Nanobody variants against a bacterial antibiotic biosynthesis monooxygenase

The target is a bacterial antibiotic biosynthesis monooxygenase.

Target sequence: MILRAWTGRIRTADEAEYAAYIEATGGREYLATPGCLGWQMIFRDLGDGTSEVSTLSWWTGMDAIHGFAGPEPERAVYYPEDDRFLLDRPPQVRHHRVVAGALPTGG

Starting nanobody, numbered sequentially along the chain: EVQLVESGGRLVRTGGSLRLSCAASGSTSDLGGMGWFRQAPGKEREVVAIINFLRKFTHHADFVKGRFTISRDNAKNTVYLQMNSLKPEDTAVYYCAATLYGSLQAYWGQGTQVTVSS

Predicted starting complex, target first:
Amino acid sequence: MILRAWTGRIRTADEAEYAAYIEATGGREYLATPGCLGWQMIFRDLGDGTSEVSTLSWWTGMDAIHGFAGPEPERAVYYPEDDRFLLDRPPQVRHHRVVAGALPTGG
Amino acid sequence: EVQLVESGGRLVRTGGSLRLSCAASGSTSDLGGMGWFRQAPGKEREVVAIINFLRKFTHHADFVKGRFTISRDNAKNTVYLQMNSLKPEDTAVYYCAATLYGSLQAYWGQGTQVTVSS
């Protein structure tokens, strides 16, 4: 099982709008990919009018992630409005091997 | 609300070919992707190939690259797996999977057995 972590920075005032935008774009595309096990979006207020944002997605393996991200999985998947929100370029993408733990039950 | 029916699995000899098919039925208007997975005895289920319907591309696992090809018939909501140059290591139950856009629910077929003899 692989965790894909995507991390960016936005204005704190934009959190609600950006969350809705990502749910309608990347969130739906995670779920539309066979081998995606779930995803979450998280914020951390940095205290300077900006927030760190991450999407965390769990996958059966790198082959499933390729089904979402294409041949270069370390590159972020971009959506048309990302330029309006993202303060830093490029966002960070990291893949982690999940070796232990218990996931929260979804919904 | 989506039903998947796999077919085409059988016994073949090394170097042979098979074509698997998976027909999707039910509430299929929001299909986001489909794929083939396989599971051999004592192994974890693994991706064989995926079609991303939203971004219109395919991915094949490295261990099948150049030998297997996933394809789609849009008119019938059917995906295929063309399997060429089969090896004994390809022996597994092959599962079709489908996902709906905006849903956590993945749908799986019952599987079709592929056996490759020496």

Every structure and every effect on binding described here is computed, not measured.

Step 1. What does G32L+L54H, in the binder's CDR1 and CDR2 loops, do? Prediction: the variant ranks lower than the start, which remains the current lead. Binder G32 grazes target A32, and binder L54 rests against target E29. The variant cannot be placed reliably on the target, and neither edit can be singled out.

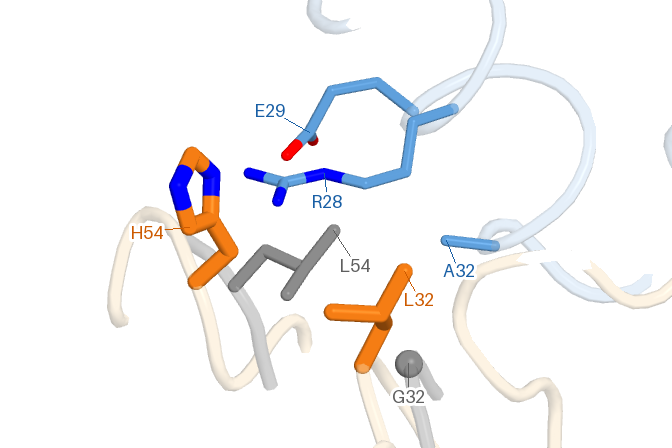
G32L+L54H near target R28, E29 and A32, with old side chains in gray, new ones in orange and target residues in blue. Dashes in these pictures mark polar contacts in a single prediction; the text goes by what most predictions agree on, which may be fewer bonds.

Step 2. How does G32V+G102V, replacing glycines in CDR1 and CDR3, fare? Prediction: the variant is expected to be a far weaker binder. Binder G32 lies at the edge of target A32, and binder G102 brushes target R28 and L31. With the valines, no convincing complex forms. Their branched side chains may crowd the loops or restrict backbone shapes that glycine allows.

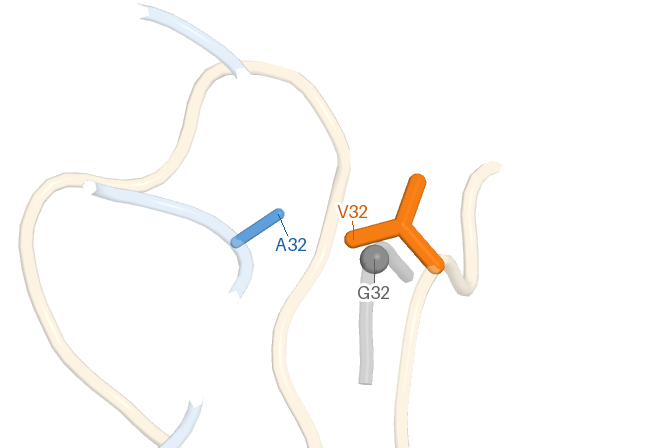
G32V beside target A32.

Step 3. What follows from T99N in CDR3? Prediction: predicted affinity rises sharply, and this becomes the current lead. Binder T99 hydrogen-bonds to the backbone of target A32 and lies against target A32 and P34. Asparagine bonds to the backbone of target L31 instead, keeps that packing and adds target T33. Its amide reaches farther than threonine's hydroxyl, which probably suits this spot where a target helix gives way to a loop.

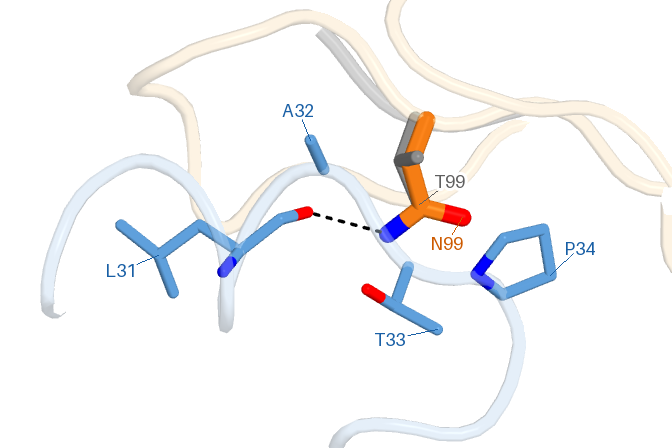
T99N with target L31, A32, T33 and P34.

Step 4. What happens when CDR2 takes N52R+F57I+H59W? Prediction: predicted binding is far weaker. In the current lead, binder N52 hydrogen-bonds to the backbone of target G67, binder F57 covers target G67 and G70, and binder H59 hydrogen-bonds to target D63. The variant has no dependable placement, so the loss cannot be divided among the edits.

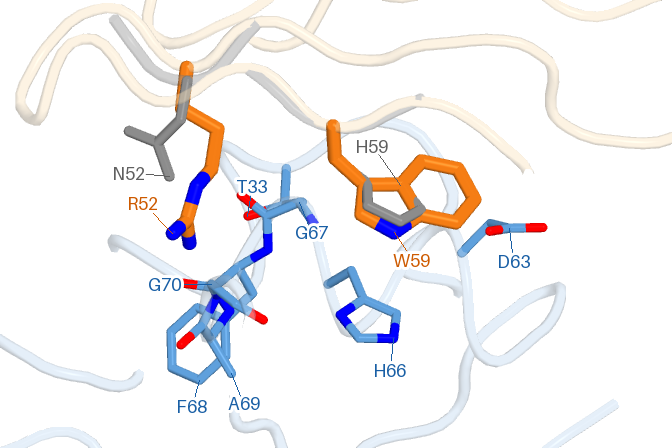
N52R and H59W overlaid on the earlier pose, near target T33, D63, H66 and G67.

Step 5. And F57E alone? Prediction: it ranks far below the current lead. The ring of binder F57 lies over target G67 and G70, glycines that leave the backbone exposed. With glutamate, the binder finds no settled position. Plausibly, a negative charge is costly against a surface that offers it no positive partner.

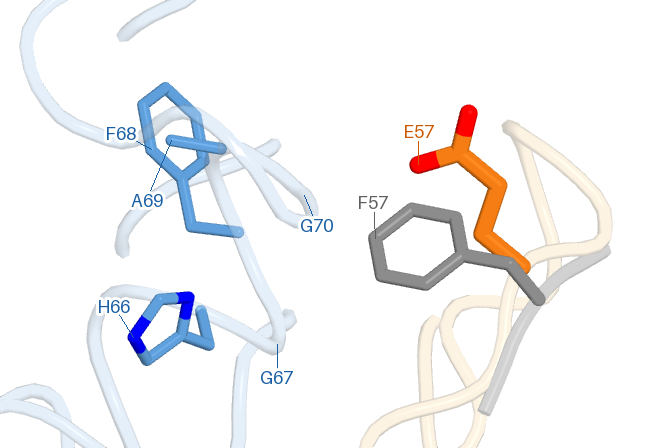
F57E beside target H66 through G70.

Step 6. Where does I50Y+L100V, in CDR2 and CDR3, land? Prediction: the variant is predicted to bind far more weakly. Binder I50 nestles among target P34, A64 and G67, while binder L100 only skims target L31 and A32. Tyrosine may be too large for the space at position 50, but with paired edits and no reliable complex, that remains a guess.

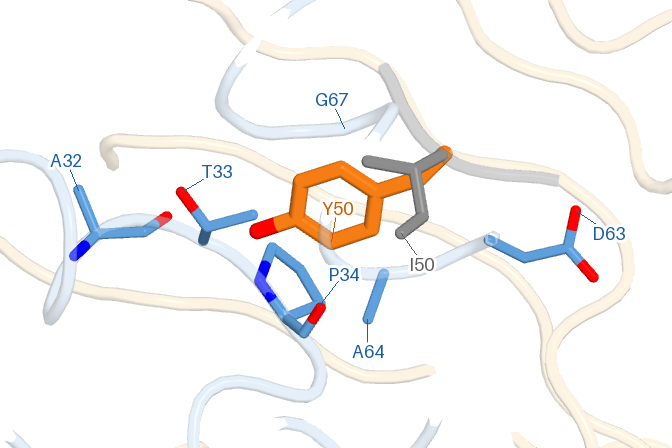
I50Y overlaid on the earlier pose, near target P34, A64 and G67.

Step 7. What does H59W do by itself? Prediction: predicted affinity falls steeply. Binder H59 hydrogen-bonds to target D63 and leans on target D63 and H66 along a helix. Tryptophan yields no trustworthy arrangement, perhaps because its larger ring cannot fit while keeping that bond. This edit alone could account for step 4.

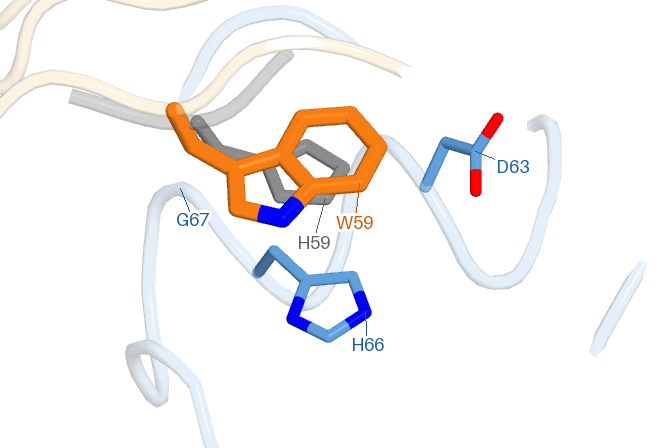
H59W with target D63, H66 and G67.

Step 8. What does F57I do by itself? Prediction: the variant is predicted to bind more tightly and becomes the current lead. Isoleucine covers target G67 and G70 as phenylalanine does, so an aromatic ring seems unnecessary. Elsewhere, binder N52 gains a hydrogen bond to target T33, and binder L54 reaches target R28 and A32. Binder I50 leaves target G67, and binder Y101 loses its bond to the backbone of target A24. The smaller nonpolar side chain may let CDR2 settle more favorably.

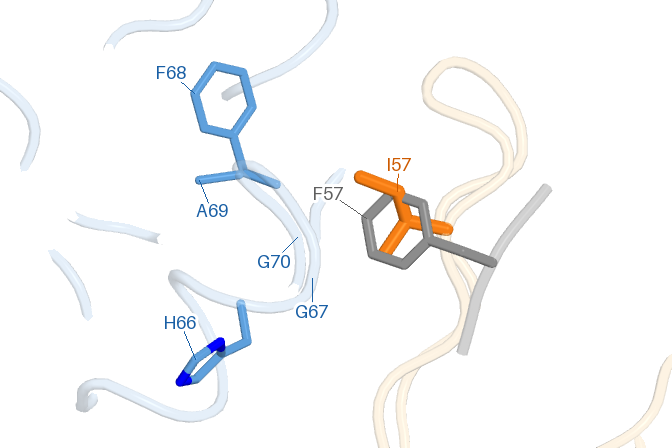
F57I beside target H66 through G70.

Step 9. How does Y101W in CDR3 compare? Prediction: predicted binding is about the same, and the current lead stays. Binder Y101 lies against target R28 and A32, whereas tryptophan meets only target R28. The larger ring apparently finds nothing extra to hold.

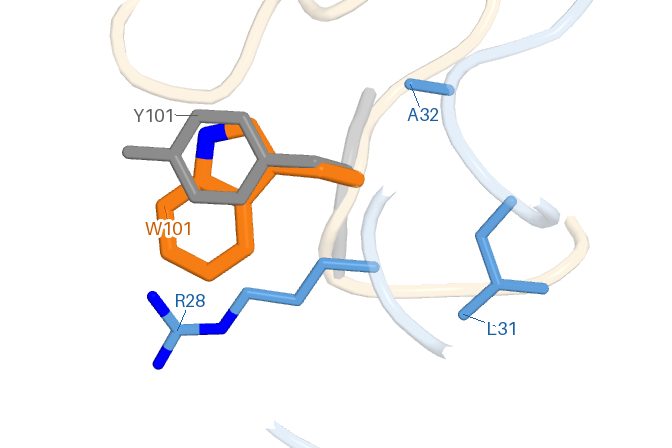
Y101W with target R28, L31 and A32.

Step 10. What comes of M34A+N52H, in CDR1 and CDR2? Prediction: the variant ranks higher, and both edits enter the current lead. Binder position 34 hardly meets target P34 before or after. At binder position 52, histidine keeps the hydrogen bond to target T33, trades the backbone bond with target G67 for one with target E29, and presses against target E29 and T33. Binder I50 regains target G67 and binder N99 bonds to the backbone of target T33, while binder I57 leaves both target glycines. The contacts point to histidine, though the edits are not tested apart.

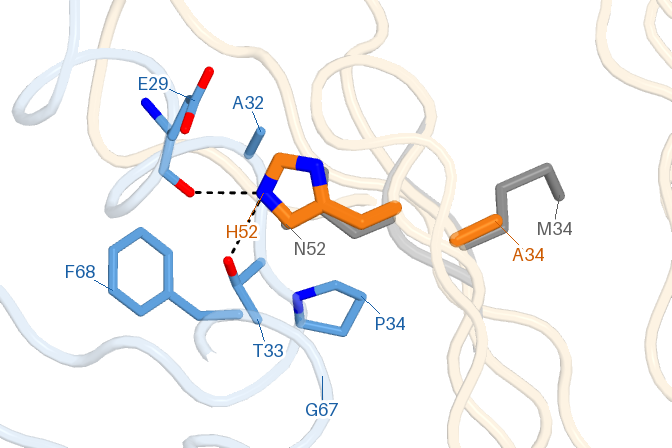
M34A+N52H near target E29, T33, P34 and G67.

Step 11. How does H59W fare in this altered setting? Prediction: the variant is expected to be a much weaker binder. Binder H59 still holds target D63 and H66, and tryptophan again leaves the complex uncertain. The changes elsewhere in CDR2 do not appear to make room for it.

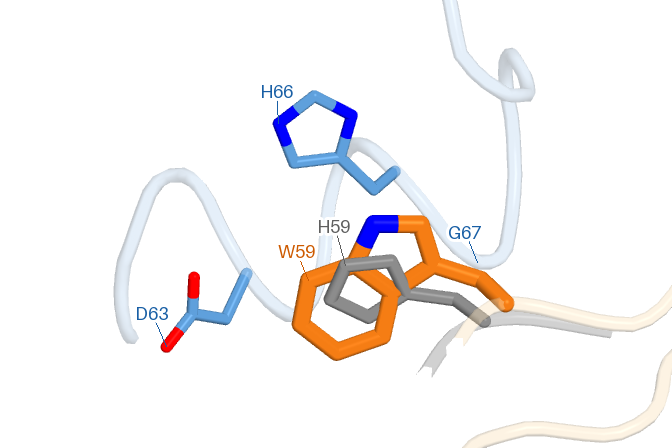
H59W beside target D63, H66 and G67.

Step 12. What about G33E+G102K+L104I, across CDR1 and CDR3? Prediction: it ranks far lower. Binder G33 forms a backbone-to-backbone hydrogen bond with target A32, binder G102 grazes target L31, and binder L104 sits against target L31, L37 and G38. No clear binding mode emerges for the variant. Glutamate might obstruct the close approach of the backbones, but any of the edits could contribute.

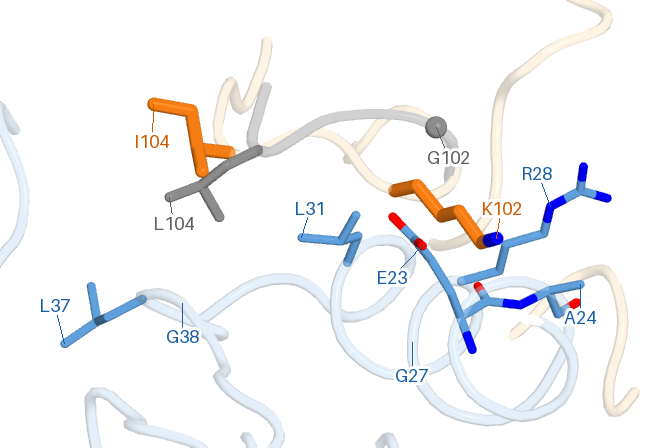
G102K and L104I overlaid on the earlier pose, near target R28, L31, L37 and G38.

Step 13. What does R55N+N99L, in CDR2 and CDR3, bring? Prediction: predicted affinity falls a long way. Binder R55 forms a salt bridge with target E29, bonds to the backbone of target F68 and lies along target E29, F68 and V77. Binder N99 bonds to the backbone of target L31 and T33. The variant cannot be positioned with confidence. Asparagine lacks arginine's charge and reach, and leucine's side chain cannot hydrogen-bond, so either loss could matter.

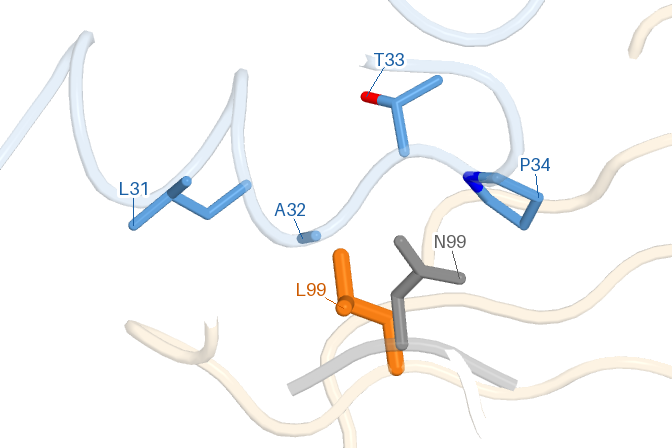
N99L overlaid on the earlier pose, near target L31 through P34.

Step 14. What happens with the CDR2 neighbors L54F+R55G? Prediction: predicted binding is much weaker. Binder L54 fits against target R28, E29 and A32, next to the salt bridge of binder R55. The variant gives no credible complex. Removing arginine is common to this step and the previous one, which suggests that it matters without isolating it.

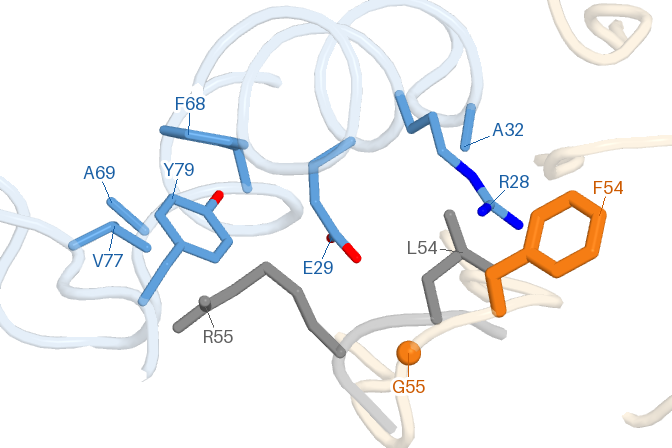
L54F+R55G near target R28, E29, A32, F68 and V77.

Step 15. Where does A34R+Y101Q, in CDR1 and CDR3, stand? Prediction: it ranks far below the current lead. Binder position 34 still only brushes target P34, and glutamine replaces tyrosine's packing against target R28 with a hydrogen bond. Binder I57 regains target G67 and G70, while binder L54 loses target A32. These modest shifts do not explain so large a drop.

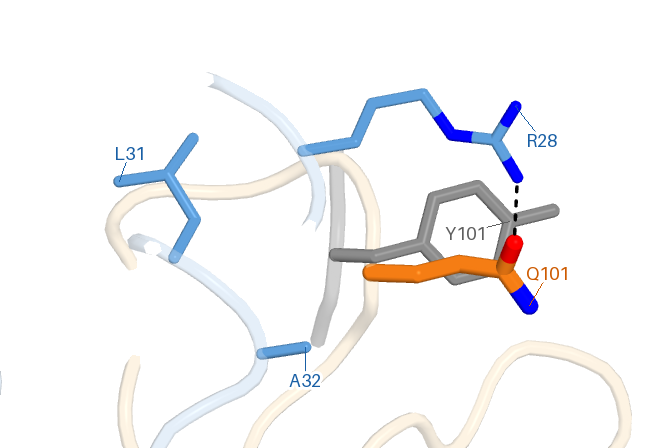
Y101Q with target R28, L31 and A32.

Step 16. What does N99R do? Prediction: predicted affinity is essentially unchanged, so the current lead keeps asparagine. Arginine preserves the packing and the backbone bonds to target L31 and T33, and adds one to target C36. However, binder G33 and L54 both lose their hold on target A32, which may cancel the gain.

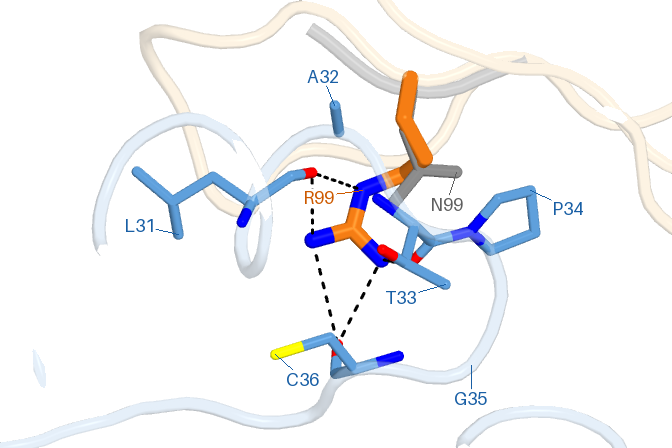
N99R beside target L31 through C36.

Step 17. How does G102S+S103V+A106E in CDR3 fare? Prediction: the variant is expected to be a stronger binder and becomes the current lead. Binder positions 102 and 103 only skim target L31 before and after. Binder A106 has no steady contact, whereas glutamate reaches the backbone of target G35 with a hydrogen bond. That bond is a plausible cause, though the other edits may help shape the loop.

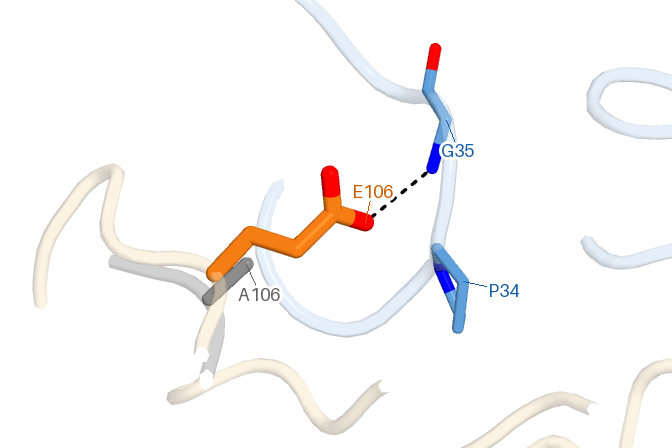
A106E beside target P34 and G35.

Step 18. What follows from H52L in CDR2? Prediction: the variant is predicted to bind more weakly, and histidine stays. Leucine still touches target T33, but gives up the hydrogen bonds to target E29 and T33 and the packing against E29. Binder G33, I50 and L54 lose contacts with target A32, P34 and R28, respectively, while binder Y101 gains target A32. This site seems to need polar atoms as well as bulk.

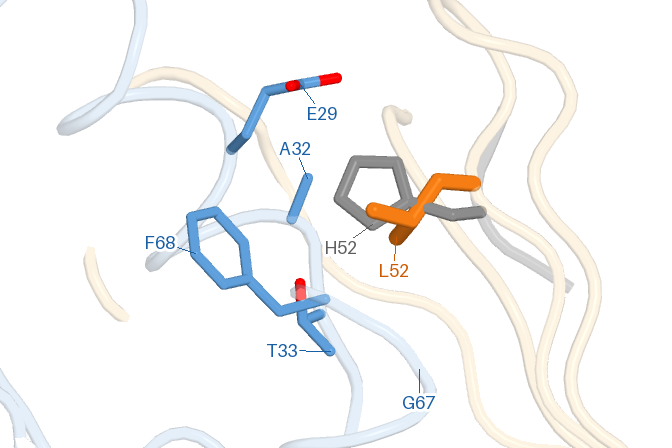
H52L with target E29, A32, T33, G67 and F68.

The best design overall is the lead from step 17, which carries M34A+N52H+F57I+T99N+G102S+S103V+A106E and is predicted to bind far more tightly than the start.

Final sequence: EVQLVESGGRLVRTGGSLRLSCAASGSTSDLGGAGWFRQAPGKEREVVAIIHFLRKITHHADFVKGRFTISRDNAKNTVYLQMNSLKPEDTAVYYCAANLYSVLQEYWGQGTQVTVSS

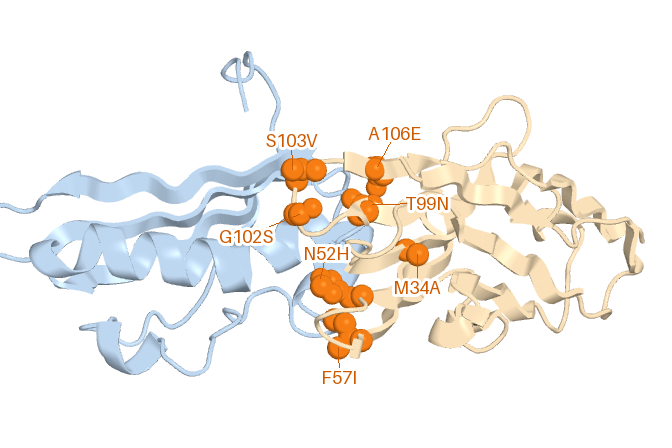
The final complex, with the target in pale blue, the binder in pale orange and side chains that differ from the start as orange spheres.

What does this target want from a binder? The predictions favor hydrogen bonds to its exposed backbone from E29 to G35. Binder position 99 does best with a polar side chain that reaches target L31, either asparagine or arginine, and position 52 prefers histidine to leucine. On the target's D63 to G70 stretch, the predictions favor histidine at binder position 59 and a modest nonpolar side chain at 57.

With less certainty, because the evidence comes from combined edits, they favor keeping binder G33 for close backbone approach, R55 for its salt bridge, E106 for its hydrogen bond, and I50, L54 and L104 for nonpolar packing. The clearest things to avoid in the binder are tryptophan at 59, glutamate at 57 and threonine at 99.